Student: The target is the putative oxidoreductase/dehydrogenase Rossmann-like domain-containing protein from Corynebacterium.

Target sequence: MGTSPVQRICLIGRDRHVADALARTHHELVGTPAEASVIVISLRGDELLDVLPSLEPLVRPGQVVVHTDPRMGAQVLDPLEVRGALCVALAALGDMWCVSAVDELGTTVGTLLASEMGGVSIVVDDSDRPLIGHVAESLDGARDSYAEALRVLREVTGDEDVASRVVREHLELVARQLGV

Starting minibinder: MKKRRVNADDFTSAEIWLALRVYAIFAETGDSDEALAVLREEYAEGGLDPSNYDRFLELVERRFERTLRRRRRR

Structure prediction before any mutation:
Amino acid sequence: MGTSPVQRICLIGRDRHVADALARTHHELVGTPAEASVIVISLRGDELLDVLPSLEPLVRPGQVVVHTDPRMGAQVLDPLEVRGALCVALAALGDMWCVSAVDELGTTVGTLLASEMGGVSIVVDDSDRPLIGHVAESLDGARDSYAEALRVLREVTGDEDVASRVVREHLELVARQLGV
Amino acid sequence: MKKRRVNADDFTSAEIWLALRVYAIFAETGDSDEALAVLREEYAEGGLDPSNYDRFLELVERRFERTLRRRRRR
């Protein structure tokens, strides 16, 4: 067999970035966990934790369960792992994904899925997820700052091309100053 | 020494999904011999890279060990 079979993915939650990344894959979205081989939970914090009891009776051995809260590890899905799920934690760092799991099989499966969703930025131990959460927040803050600068430049100049060039040139300067 | 991390670049997607199928059998039945027989049969049929077999077996067996440890605590 030369190609990976199409998987059925049930997306829980409405995070547009996660949905767009899944649309990049050749996999198909389905409406219920029972129909899926992969369940992706695009919820964070208490919403993530609150959904787990309702998923617990629906999980089958060998299903992959993924969450996308950057602050938490795959360990939070432990009640589902007890039911035989393979649990993975992803975190968006831009268009690429940080992968964490509790063992090597989980990391391997998570890395395959992340590479299909846009690529793997880093693989980290599950216990380091709070640090990844901090990184994600910092990068989002930087993006928001540039978005605000762009809005003001558009207003001041009345010229979309000039505003975009100023921001682009500054991003390039920052990259050089950081040595990236 | 730290246990060796498995790099996903070492395996095809077909091998990775086979590992999930083998794990699913073990998770459902509790029978590692039954689950590993599937792994051995697929590699014997020649569609997979035989040089990966020992590394793949290690990946799957580590997961079985984790599952057994967790069942003992429960």
């Amino acid at each position: 067999m030369g190609t990976s079979p199409v998987q059925r993915i049930c997306l829980i939650g409405r995070d547009r970035h996660v949905a767009d990344a899944l649309a990049r894959t050749h996999h198909e979205l389905v409406g219920t966990p029972a129909e899926a081989s992969v369940i992706v939970i695009s919820l964070r914090g208490d919403e993530l934790l609150d959904v787990l009891p309702s998923l617990e009776p629906l999980v089958r051995p060998g299903q992959v369960v993924v969450h996308t809260d950057p602050r938490m590890g795959a360990q939070v899905l432990d009640p589902l792992e007890v039911r035989g799920a393979l649990c993975v934690a992803l975190a968006a760092l831009g268009d690429m994904w940080c992968v964490s799991a509790v063992d090597e099989l989980g990391t391997t499966v998570g890395t395959l899925l992340a590479s299909e969703m846009g690529g793997v930025s880093i693989v980290v131990d599950d216990s380091d997820r709070p640090l990844i959460g901090h990184v994600a927040e910092s990068l989002d803050g930087a993006r928001d700052s540039y978005a605000e600068a762009l809005r003001v430049l558009r207003e001041v100049t009345g010229d979309e091309d000039v505003a975009s060039r100023v921001v682009r040139e500054h991003l390039e300067l920052v990259a050089r100053q950081l040595g990236v | 020494m730290k246990k060796r991390r498995v790099n996903a670049d070492d395996f095809t997607s077909a091998e990775i999904w086979l590992a999930l199928r083998v794990y699913a059998i073990f998770a459902e039945t509790g029978d590692s011999d039954e689950a590993l027989a599937v792994l051995r049969e697929e590699y014997a049929e020649g569609g997979l890279d035989p040089s990966n077999y020992d590394r793949f077996l290690e990946l799957v067996e580590r997961r079985f060990e984790r599952t057994l440890r967790r069942r003992r605590r429960r």

Tutor: The structures and binding effects here are model predictions, so experiments might show something different.

Student: What do the binder replacements A19W and R62E do?

Tutor: Predicted binding is weaker. In helix 1, W19 rests against target L105 and T108, where alanine only grazed L105. In helix 3, however, E62 turns a salt bridge with target E104 into a meeting of like charges, which probably outweighs the added packing. The starting design remains the current lead.

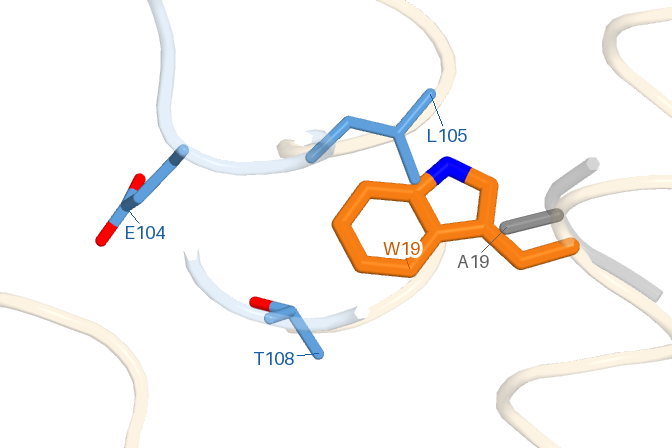
A19W near target E104, L105 and T108, with the old side chain gray, the new one orange and target residues blue. Each close-up shows one of several predicted models, with close polar atoms joined by dashes; the text goes by what most predictions agree on, which may be fewer bonds.

Student: What about R4P with R62W?

Tutor: This variant is expected to be a weaker binder. Loop position 4 hardly reaches target E104 either way. W62 leans on target D103 but gives up the E104 salt bridge, the likelier cost.

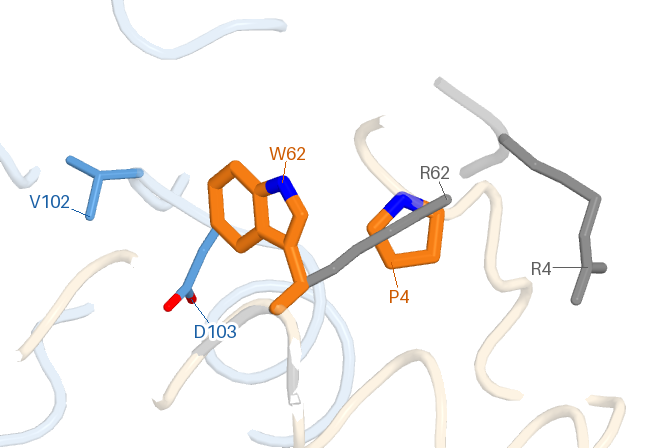
R4P and R62W with target V102 and D103, the old binder overlaid on the new pose.

Student: And R5K with L59Q?

Tutor: Predicted binding is reduced. K5 loses the loop's salt bridge to target D125. In helix 3, Q59 keeps touching target E104 and hydrogen-bonds to T108, but leaves L105. That polar bond may be poor compensation for hydrophobic packing.

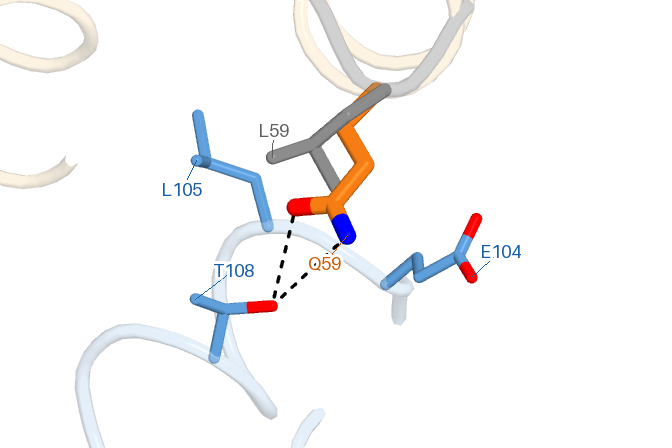
L59Q beside target E104, L105 and T108.

Student: How does R5P with A24Y fare?

Tutor: Predicted binding is much weaker. P5 cannot bridge to target D125. Y24 presses on target P61 and G62, which alanine only brushed, while binder Y23 and E28 lose their contacts with target G84 and P61. The large ring may be nudging helix 1 out of place.

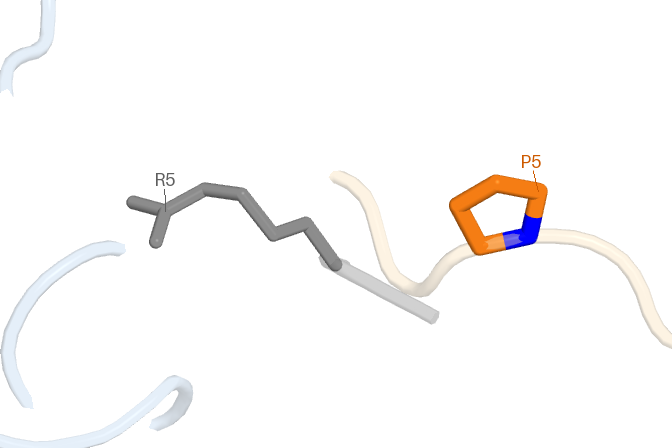
R5P, with the old binder overlaid on the new pose and no target residue close enough to draw.

Student: What happens with S13G and R63E?

Tutor: Predicted binding is reduced. Glycine loosens helix 1's contact with target S4 and L112. In helix 3, R63 formed salt bridges with target E81 and D103, hydrogen-bonded to the A85 backbone, and lay against L86 and L105. E63 keeps the L105 contact but puts negative charge beside D103. Either replacement could be responsible.

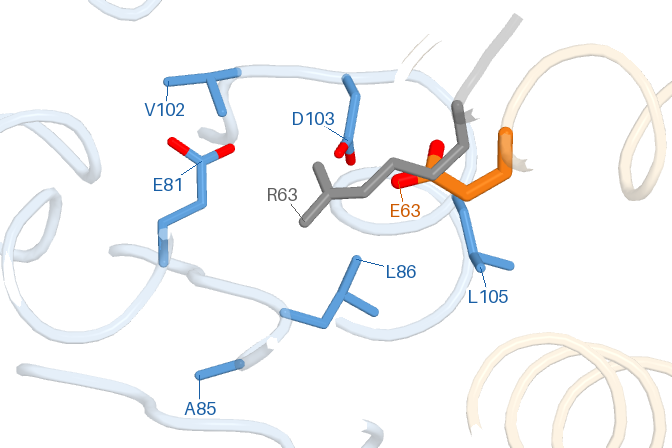
R63E among target E81, A85, L86, D103 and L105.

Student: And R62F with R70N?

Tutor: The variant is expected to bind more weakly. F62 touches target D103 instead of pairing with E104. Farther along helix 3, N70 reaches target V82 but loses arginine's salt bridges to D78 and E81. Both remove positive charge facing an acidic surface, a plausible cause.

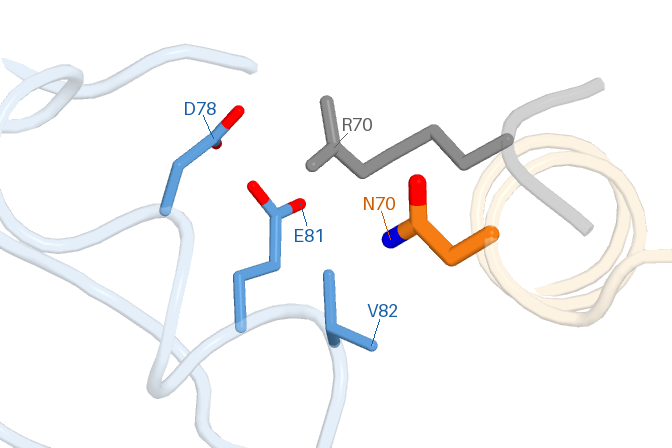
R70N near target D78, E81 and V82.

Student: What do L59M and R63L do together?

Tutor: Predicted binding is weaker. M59 preserves the packing on target E104 and L105. L63 still touches target D103 and L105 but cannot form salt bridges. Binder R66 picks up one with D103, apparently too little to compensate.

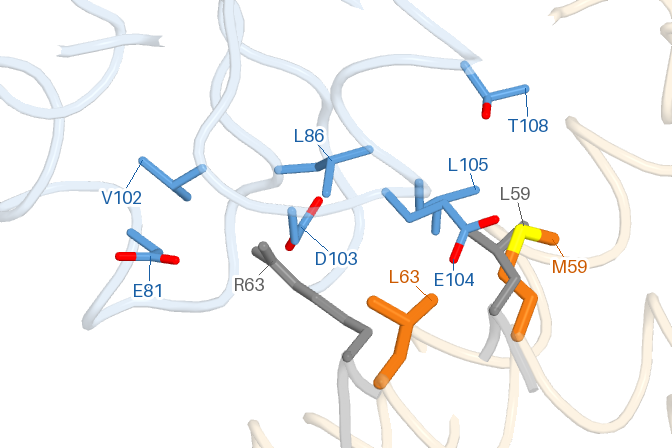
R63L and L59M near target E81, L86, D103, E104 and L105.

Student: What about A24L alone?

Tutor: Predicted binding is greatly reduced. The variant has no reliable placement on the target, so its contacts cannot be read. Alanine sat just off target P61 and G62, and with the tyrosine variant, this suggests there is little room there.

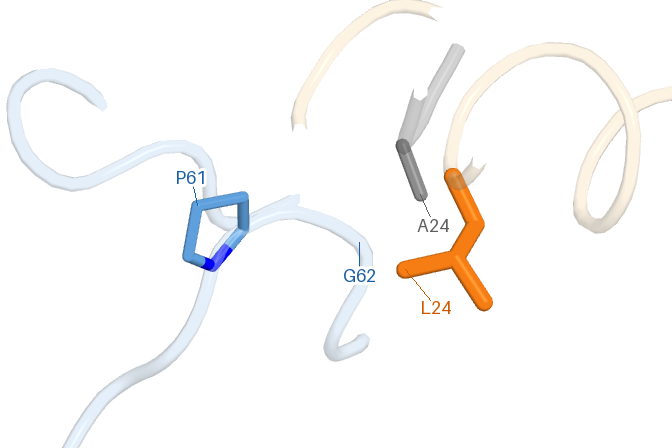
A24L beside target P61 and G62.

Student: And R5V with L59E?

Tutor: This is expected to be a much weaker binder, and its position on the target is uncertain. Valine cannot pair with target D125, and glutamate would bring negative charge to where leucine lay against target E104 and L105. Repulsion is plausible, though unconfirmed.

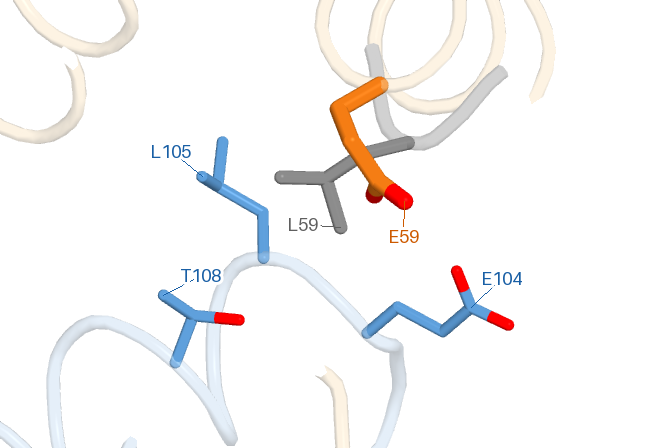
L59E near target E104, L105 and T108.

Student: How about V6D with R63Y?

Tutor: Predicted binding is far weaker, again without a dependable bound arrangement. In the loop, V6 lay against target E104, which might repel aspartate. Tyrosine removes the charge that paired with target E81 and D103. The two effects cannot be separated.

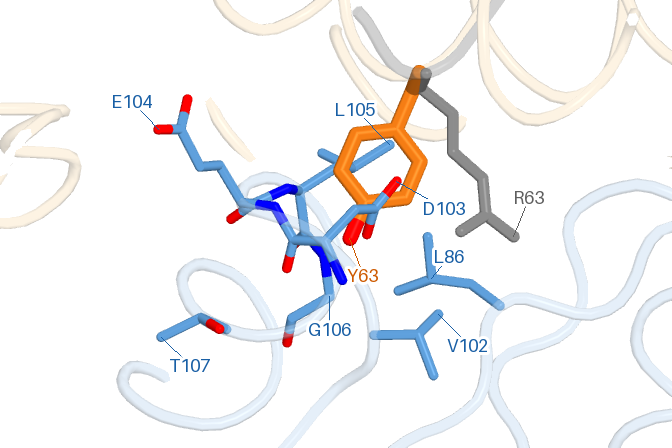
R63Y near target L86, D103 and L105, with the variant overlaid on the earlier design's pose.

Student: What do R4Q and A8M give?

Tutor: Predicted binding is essentially unchanged, so the starting design stays the current lead. Q4 loses a faint touch on target E104, while M8 extends the loop's packing from target T111 to T108. Binder R74's salt bridge to target D78 also disappears, as in several earlier variants, which suggests it is dispensable.

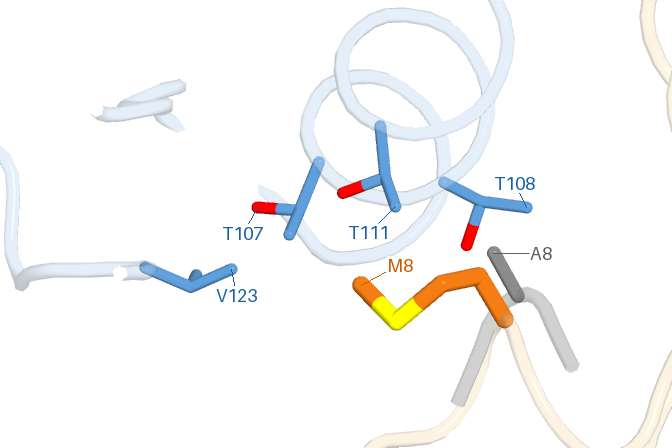
A8M near target T107, T108 and T111.

Student: And R63K alone?

Tutor: Predicted binding is improved, and this becomes the current lead. Lysine loses the hydrogen bond to the target A85 backbone, but keeps the salt bridges to E81 and D103 and the packing on L86 and L105. Binder R66 gains a bridge to target D103. That also happened with E63 and L63, so the benefit may lie in gaining it while position 63 stays positive.

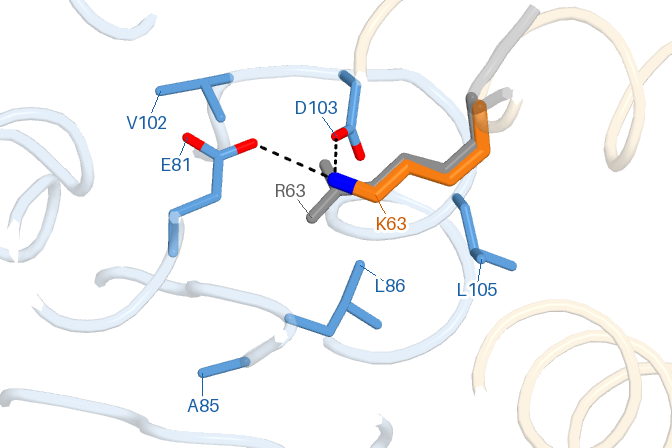
R63K among target E81, A85, L86, D103 and L105.

Student: Building on that, what about L20H with L59N?

Tutor: Predicted binding is much weaker. In helix 1, H20 hydrogen-bonds to the target G62 backbone and still touches V64, but loses leucine's contact with L86. N59 retains target E104 and loses L105. Polar side chains probably suit these hydrophobic patches poorly, so the current lead keeps both leucines.

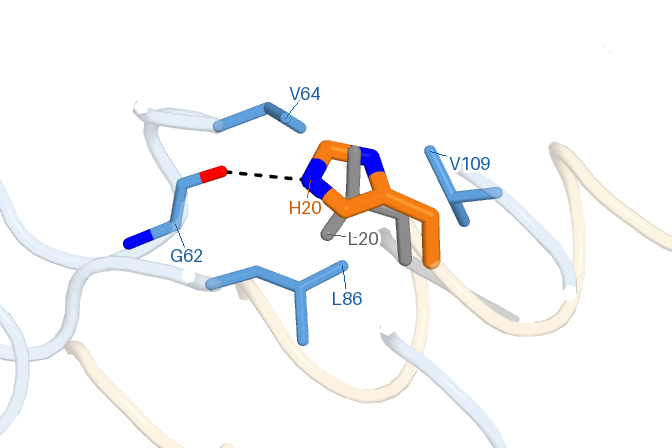
L20H near target G62, V64, L86 and V109.

Student: And V6I with R74Q?

Tutor: This is expected to be a stronger binder, and the current lead takes both replacements. I6 lies against target E104 as valine did. The terminal R74 only skimmed target V82 in the preceding lead, and glutamine does likewise. The contacts do not explain the gain.

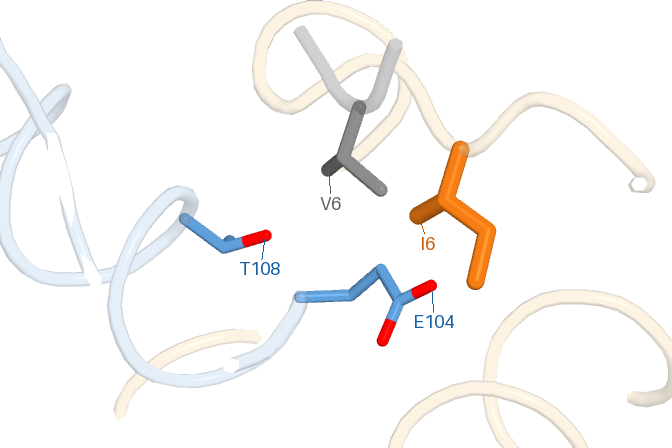
V6I beside target E104 and T108.

Student: What happens with A8T and R62W?

Tutor: Predicted binding is sharply reduced, so neither is kept. In this lead, A8 touched target T108 and T111, whereas threonine keeps only T108. W62 loses the salt bridge to target E104 and finds no lasting contact. That echoes the other position 62 variants, although each included another replacement.

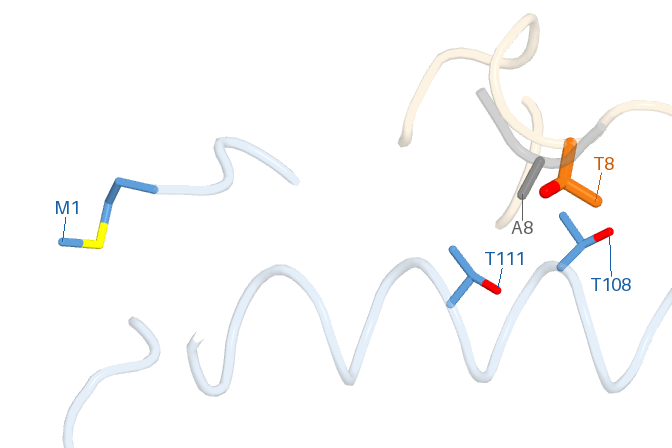
A8T near target M1, T108 and T111.

Student: And M1S with R5K?

Tutor: Predicted binding is stronger, and both join the current lead. Neither loop position holds a stable target contact before or after, so the reason is unclear. R5 had already lost its bridge to target D125 in this lead, so lysine sacrifices no pairing here, unlike when it came with L59Q.

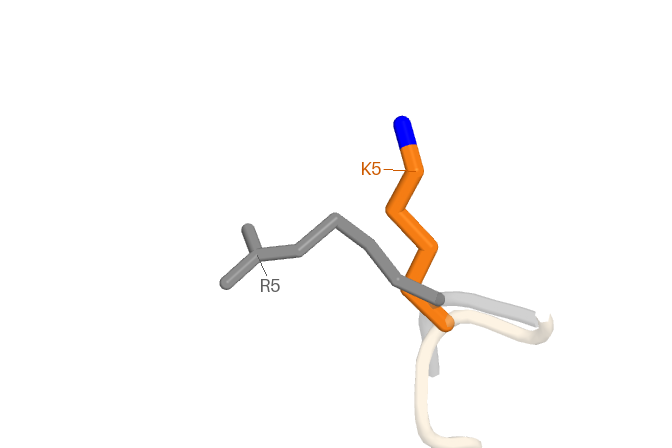
R5K, with no target residue close enough to draw.

Student: Which design is best overall?

Tutor: The one carrying M1S, R5K, V6I, R63K and R74Q. It is expected to be a much stronger binder than the start, and its interface is predicted with confidence.

Final sequence: SKKRKINADDFTSAEIWLALRVYAIFAETGDSDEALAVLREEYAEGGLDPSNYDRFLELVERKFERTLRRRRRQ

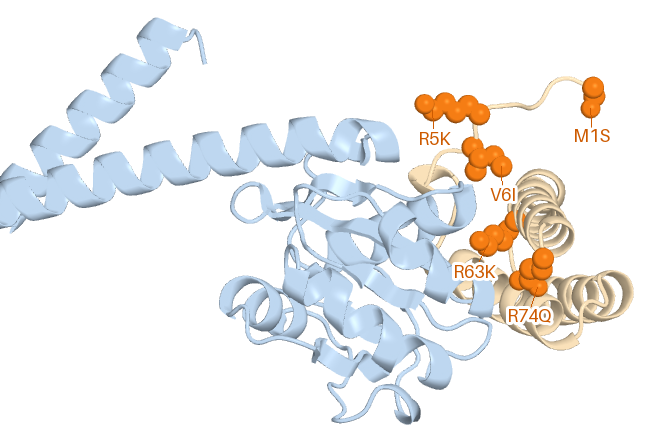
The final complex, with the target pale blue, the binder pale orange and side chains that differ from the start as orange spheres.

Student: What does this target want from a binder?

Tutor: The predictions favor hydrophobic packing beside positive charge. On binder helix 1, I16, W17 and L20 cover a patch including target V64, L86, V109 and L112, while Y23 lies against target L105 and hydrogen-bonds to the G84 backbone. Binder A8 and S13 add small contacts at target T111 and S4.

On helix 3, they favor leucine at 59 against target L105, and basic side chains facing the target's acids: R62 for E104, K63 and R66 for E81 and D103, and R70 for D78 and E81. Lysine at 63 is the only gain isolated to one replacement.

They disfavor bulk at binder position 24, most clearly leucine. With less certainty, because those replacements came in pairs, they also disfavor polar residues at 20 and 59, losing positive charge at 62, 63 or 70, and placing acidic side chains near target D103 and E104.